The target was a VOC domain-containing protein from Actinomycetes.

Target sequence: MAGEPTYIELGVPDRDTAKAFYGALFGWQLTGPGQADTAGLSIGFHGGDPSALFEVFFAVDDLDASLARVRELGGQVHGELHDSPGFGRWAECADDQGVRFGLRQV

Starting minibinder sequence: MEKKYHVTIKFTDLDGKTEKIEFEATIEEIKKIVELLKNSKDILKYAIYESLSDHLYLPKDFFSYKRLYNGFFTMVIEPLN

Predicted starting complex, target first:
Amino acid sequence: MAGEPTYIELGVPDRDTAKAFYGALFGWQLTGPGQADTAGLSIGFHGGDPSALFEVFFAVDDLDASLARVRELGGQVHGELHDSPGFGRWAECADDQGVRFGLRQV
Amino acid sequence: MEKKYHVTIKFTDLDGKTEKIEFEATIEEIKKIVELLKNSKDILKYAIYESLSDHLYLPKDFFSYKRLYNGFFTMVIEPLN
Repeated sequence: MAGEPTYIELGVPDRDTAKAFYGALFGWQLTGPGQADTAGLSIGFHGGDPSALFEVFFAVDDLDASLARVRELGGQVHGELHDSPGFGRWAECADDQGVRFGLRQV
Repeated sequence: MEKKYHVTIKFTDLDGKTEKIEFEATIEEIKKIVELLKNSKDILKYAIYESLSDHLYLPKDFFSYKRLYNGFFTMVIEPLN
């Protein structure tokens, strides 16, 4: 199983404003101060971020193999591999045009 | 006995270079840090504020990830006992 979105992080200037907007638009079910669930997909969001962007984490079966493949395809791996509580093994990447995304082992 | 947590904060830039801060704190000490950083204009200090503030809401094992314009931020908070 590879390539399905498994987590999305939204950075915005004001987190409460985003909660109000998407709550009114979609009825997100909040699971924490900066966490929501949408049809089986978790979304995190944070404030104080003028970049105002979504980042997607894609599921992979073998993170080490996928990271090697990212590099072969002309992409980048930013920093080290992580293993984080409740989130598992993951890494930050960019494609061959500099578009940032995450990979998360499932 | 007062519950303590180990806090690990990392920022990794777009060249993959990581800076790390680690410390141990009680919930009361974390509350003080949250108040100190609450209105920070610095993007990294605000990320620390928000992540610690969220931990006070859910005081258990905690992981925070934030995509930032110039890299990414993580925080891991773990109970020491």

All structures and binding outcomes here were predicted in silico from a modelled interface, not measured.

The first variant, D54Y, K66N and R67K, was a far poorer predicted binder than the starting design, which remained the incumbent. In the binder's second helix, D54 had formed a salt bridge with target R15; tyrosine lost it, lying against target G32, P33 and Q35 and hydrogen bonding to Q35. In the third strand, N66 still touched target H46. K67 kept a backbone hydrogen bond to H46 but lost arginine's salt bridge with target E55 and its contact with L53. The two missing ion pairs plausibly outweighed the new contacts.

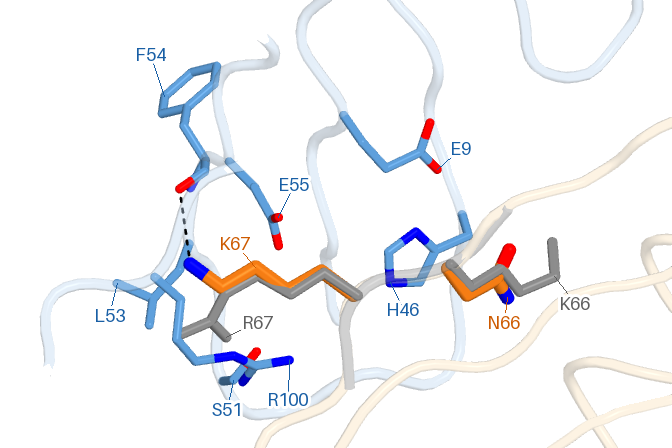
R67K and K66N near target H46, L53, E55 and R100, with old side chains in gray, new ones in orange and target residues in blue. The close-ups each come from a single predicted structure, whose polar contacts are dashed; the description keeps to bonds found in a majority of the models.

With Y46G, E50N and R67K, predicted affinity decreased sharply, and the complex could not be modelled reliably. In the incumbent's second helix, Y46 rested on target G47 and G48, while E50 paired with target R15 and hydrogen bonded to the G47 backbone. Glycine removed the ring and asparagine the charge, so both may have compounded the change at binder R67.

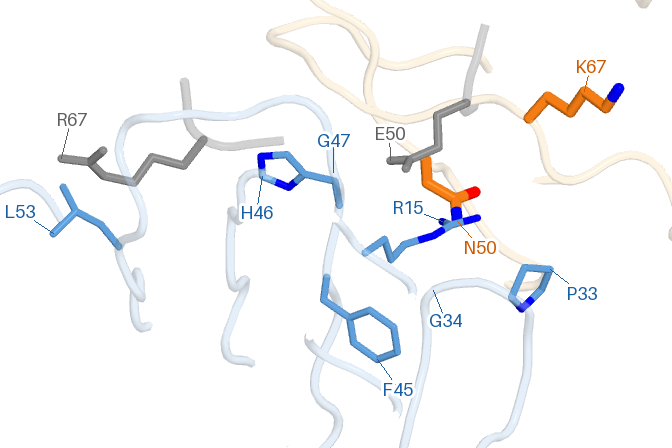
R67K and E50N laid onto the incumbent's pose, near target R15, H46, G47 and L53.

The combination of E50Q, F63R and R67L was strongly disfavored by the calculation and gave no dependable binding mode. Neither glutamine nor leucine could reproduce the original salt bridges to target R15 and E55. Binder F63, in the third strand, had nestled against target S84, F87 and W90, a largely aromatic patch likely to suit a charged arginine poorly.

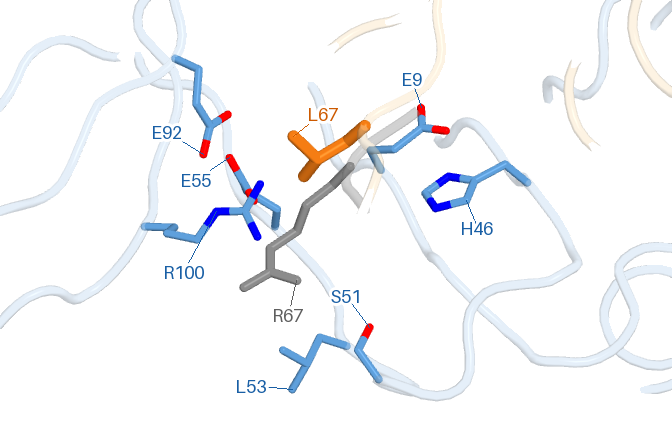
R67L beside target H46, L53, E55 and R100.

A variant carrying F63L, R67S and G71E was markedly inferior by the score, with its placement uncertain. Leucine gave up the ring at binder position 63, and serine was too short and uncharged to replace R67. G71, in the fourth strand, had made a backbone hydrogen bond to target R100. Glycine allows backbone shapes that glutamate resists, although no individual edit could be blamed.

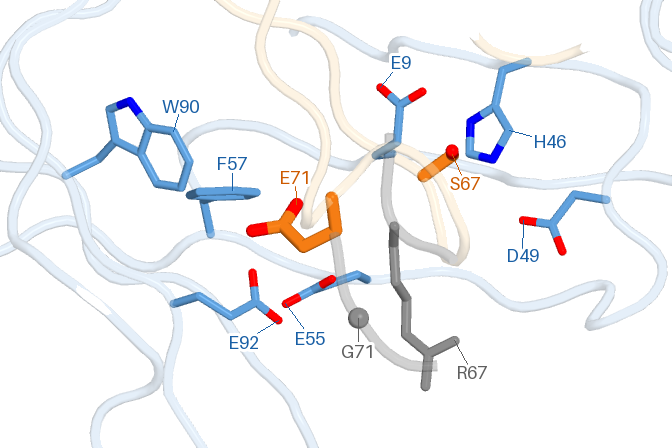
R67S and G71E superimposed on the incumbent's pose, with target E9, H46, D49 and E55 among the residues drawn.

K66H alone made a much poorer predicted binder, for which no convincing pose emerged. Binder K66 had only leaned against target H46, and that contact did not explain so large a loss.

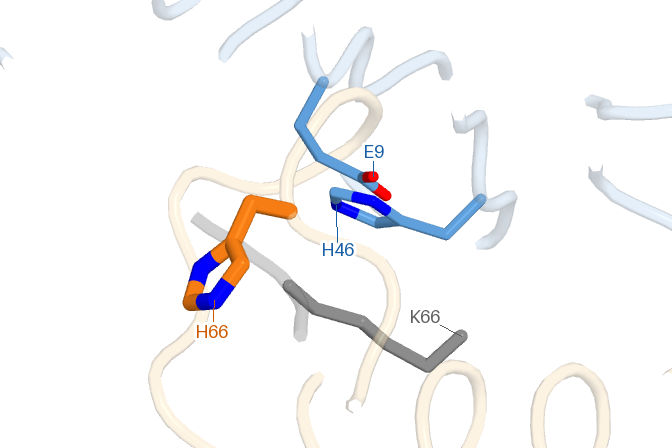
K66H laid onto the incumbent's pose, next to target E9 and H46.

Predicted affinity increased with L68Y. In the third strand, L68 had contributed a backbone hydrogen bond to target R100. Tyrosine preserved it and added contacts with target H46 and D49, suggesting that a larger ring with a polar tip covered surface that leucine left unused. This variant became the incumbent.

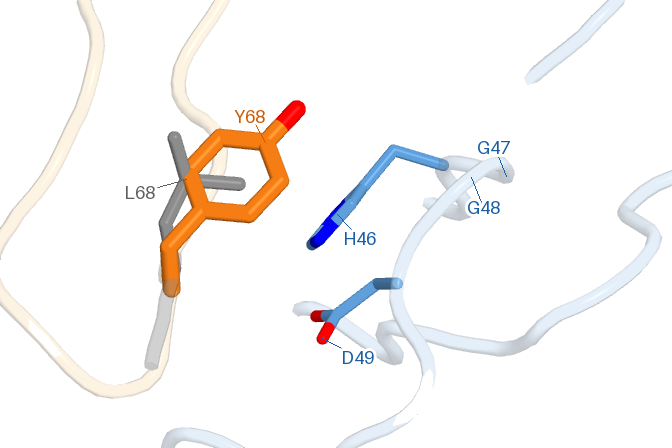
L68Y alongside target H46, G47, G48 and D49.

The calculation heavily disfavored R67P, and the binder's position became uncertain. R67 had combined a backbone hydrogen bond to target H46, a salt bridge with E55 and packing against L53 and R100, despite sharing the charge of R100. Proline has neither that reach nor a backbone amide hydrogen, so it probably disrupted the strand as well as the ion pair.

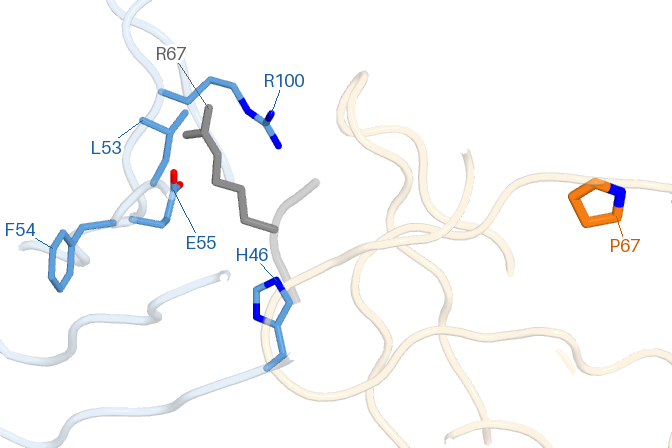
R67P placed on the incumbent's pose, near target H46, L53, E55 and R100.

V76E caused a large decrease in predicted affinity and left no reliable model of the complex. Binder V76, in the fourth strand, had touched the nonpolar ring of target P85. Glutamate may have been penalized for bringing a charge to that spot and for being a weaker strand former than valine.

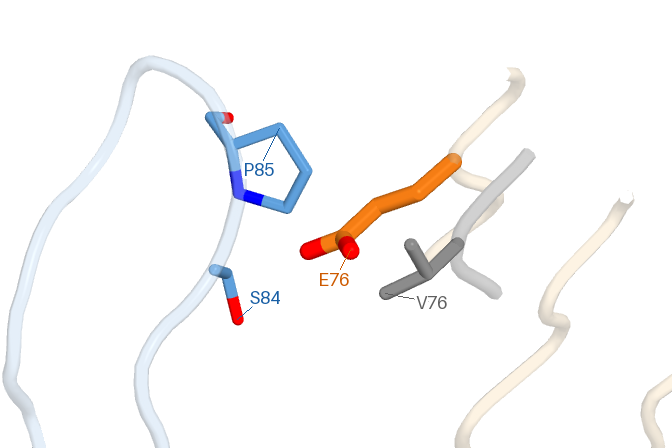
V76E overlaid on the incumbent's pose, beside target S84 and P85.

Together, S64A, Y65F and R67P were far inferior by the score, yielding no trustworthy pose. Binder S64 had no persistent target contact. Y65 lay against target E9, F57 and W90 and hydrogen bonded to E55 and E92, bonds that phenylalanine could not make. Because R67P had been so damaging alone, the result said little about the other two edits.

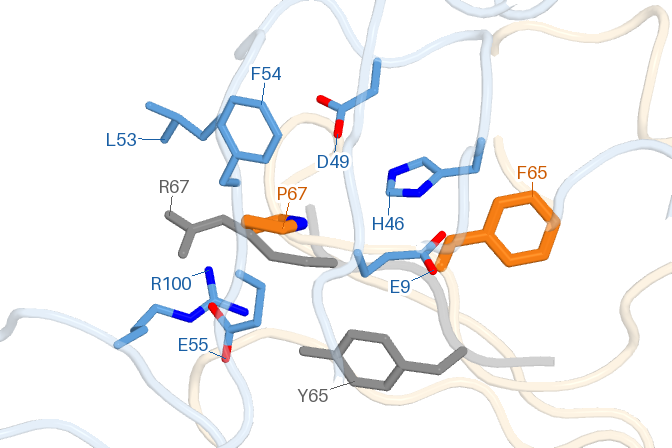
R67P and Y65F laid onto the incumbent's pose, near target E9, H46, E55 and R100.

The variant with L14A, L58Q and F63M was a poorer predicted binder. In the binder's loops, L14 had contacted target R100 and L58 target P33; alanine only grazed target H78, and glutamine just brushed T31 and G32. M63 retained target S84 and W90 but lost the contacts of phenylalanine with P85 and F87. Binder E78 picked up P85, which apparently did not compensate for thinner packing at all three sites.

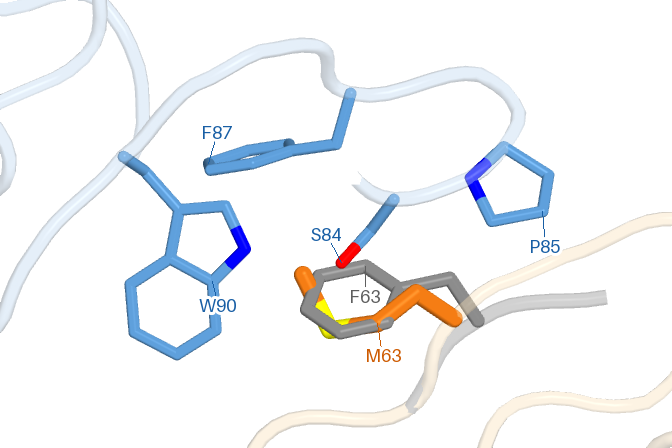
F63M against target S84, P85, F87 and W90.

L14F, F63Y and K66P lowered predicted affinity substantially. The binder shifted on the target: P66 lay against target F57, F87 and W90 instead of H46, and Y63 held no lasting contact. Binder Y65 lost target E9 and F57 along with its hydrogen bond to E55, while F14 touched target H78 and R100. A proline within the third strand could have driven the displacement, though it was not tested alone.

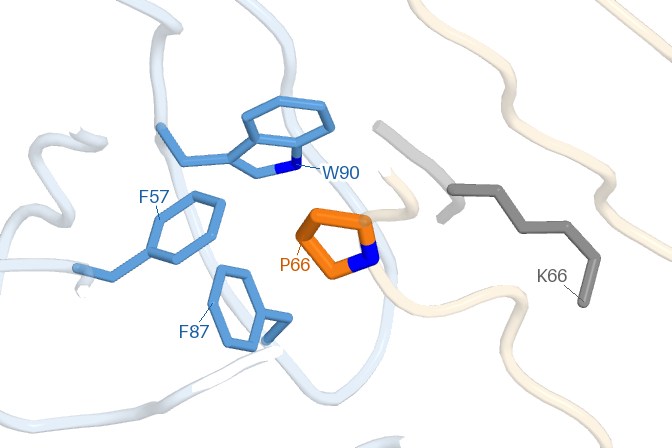
K66P near target F57, F87 and W90, with the old binder laid onto the new pose.

Combining K60G, Y65F and R67P was strongly disfavored by the calculation, and no credible binding mode was found. K60, in a binder loop, had not engaged the target consistently. The proline at binder position 67 was probably sufficient to explain the outcome, again masking any effect of removing the Y65 hydroxyl.

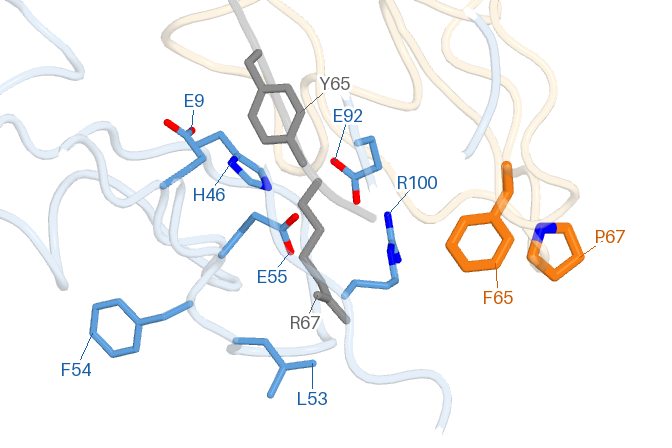
R67P and Y65F superimposed on the incumbent's pose, near target H46, E55, E92 and R100.

S64A, Y65F and K66H together gave a better predicted binder. Binder A64, like serine, had no regular target contact. F65 lost the hydrogen bonds to target E55 and E92 but packed against both residues and against E9, F57 and W90, suggesting that the ring mattered more than the hydroxyl. H66 kept the contact with target H46 and removed a positive charge near target R15. K66H had been strongly disfavored alone in the starting design, so its effect seemed to depend on its neighbors, which now included Y68. No single edit could be credited, and all three passed into the new incumbent.

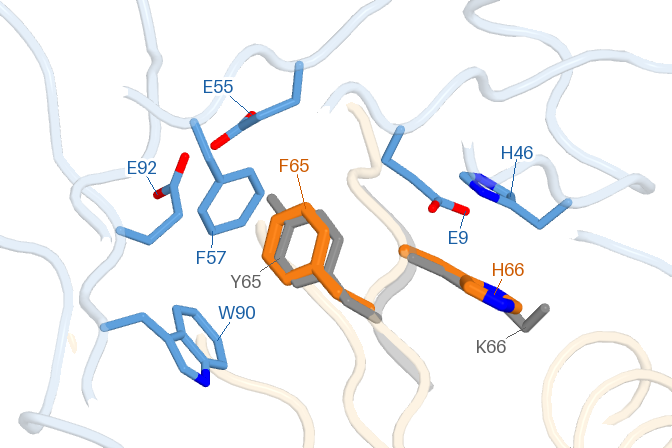
Y65F and K66H among target E9, H46, E55, F57, W90 and E92.

In this background, V76E was again much inferior by the score, with no well-defined pose. The repetition supported the inference that a nonpolar, strand-forming residue suited the site facing target P85 better than a carboxylate.

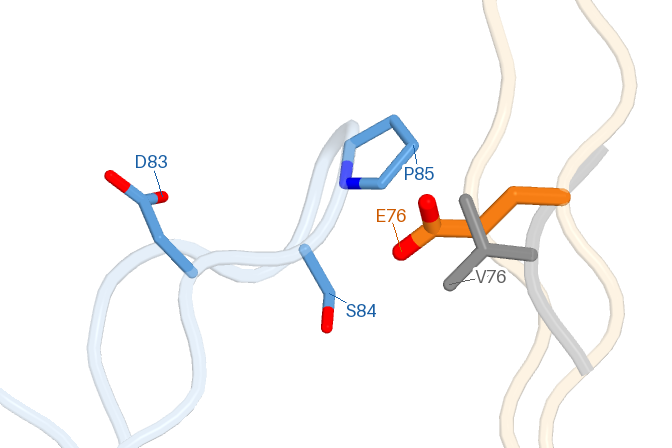
V76E laid onto the incumbent's pose, near target D83, S84 and P85.

Predicted affinity fell steeply with E50D, F63K and T74I, and the binder could not be placed with confidence. Aspartate kept the charge of binder E50 but may have been too short to reach both target R15 and the G47 backbone. Lysine replaced the ring beside target F87 and W90 with a charged chain, and isoleucine added bulk where binder T74, in the fourth strand, met W90. Their contributions could not be separated.

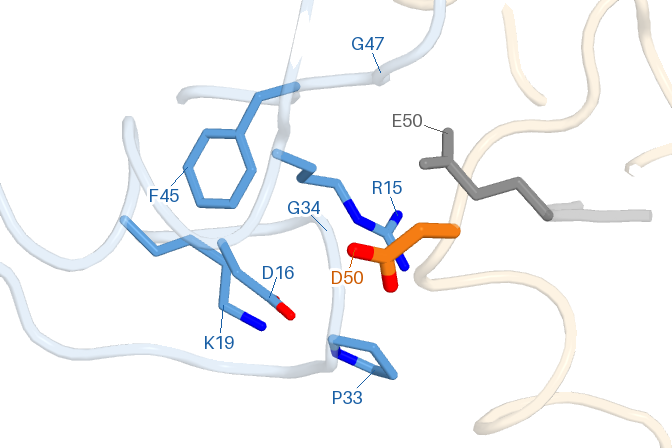
E50D overlaid on the incumbent's pose, with target R15, P33, F45 and G47 among the residues drawn.

K3Q, R67P and V76E produced a far poorer predicted binder that lacked a reliable pose. Binder K3, in a loop, had no stable target contact. The other two edits had each been strongly disfavored alone, and their disturbance of the sites facing target E55 and P85 likely accounted for the result.

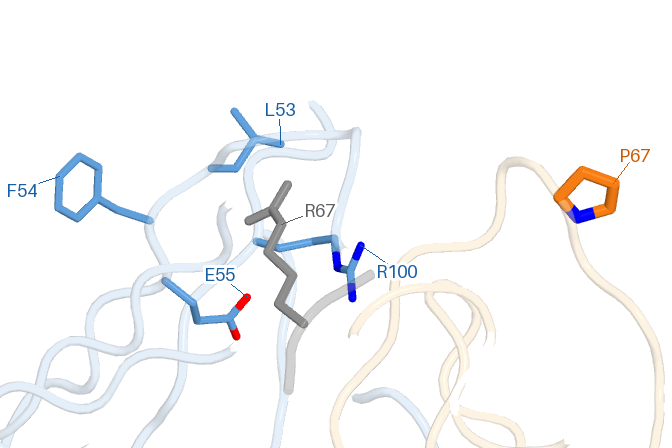
R67P placed on the incumbent's pose, beside target L53, F54, E55 and R100.

L36K left predicted affinity essentially unchanged. Neither leucine nor lysine at this position in the binder's first helix made sustained contact with the target, consistent with a site outside the interface. The edit was not kept.

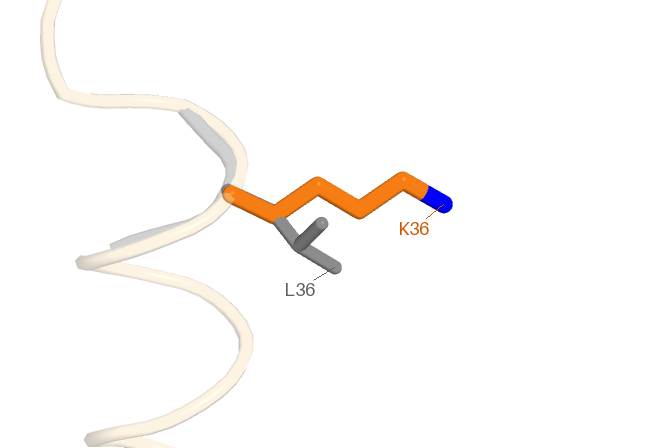
L36K, with no target residue close enough to be drawn.

The best design carried S64A, Y65F, K66H and L68Y, all in the third strand. It was a better predicted binder than the starting design, and its interface was modelled with confidence.

Final sequence: MEKKYHVTIKFTDLDGKTEKIEFEATIEEIKKIVELLKNSKDILKYAIYESLSDHLYLPKDFFAFHRYYNGFFTMVIEPLN

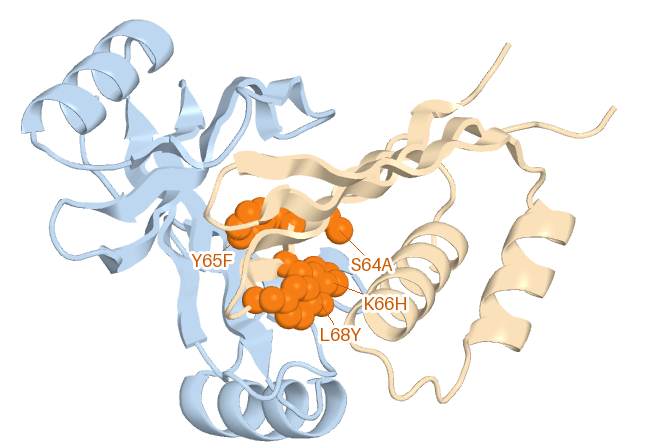
The whole final complex, with the target in pale blue, the binder in pale orange and side chains that differ from the start as orange spheres.

For this target, the predictions favored an intact third strand presenting aromatic side chains around an arginine. Binder F63 covered target S84, F87 and W90, F65 lay against target E9, F57 and W90 without needing a hydroxyl, and Y68 reached target H46 and D49, the only gain traced to a single edit. R67 paired with target E55, while the backbones of binder residues 67, 68 and 71 hydrogen bonded to target H46 and R100. Histidine at binder position 66 was favored only in combination.

Around this strand, the predictions favored keeping acidic E50 and D54 opposite target R15, Y46 over target G47 and G48, and nonpolar V76 against target P85. Binder K10 also paired with target E80, and F72 and T74 met target W90, although their importance was not tested individually. The clearest features to avoid, by the calculation, were proline at binder position 67 and glutamate at 76. Every other variant that replaced R67, F63, E50 or D54 was also disfavored, but always with several edits present, so the case against each of those replacements was less direct.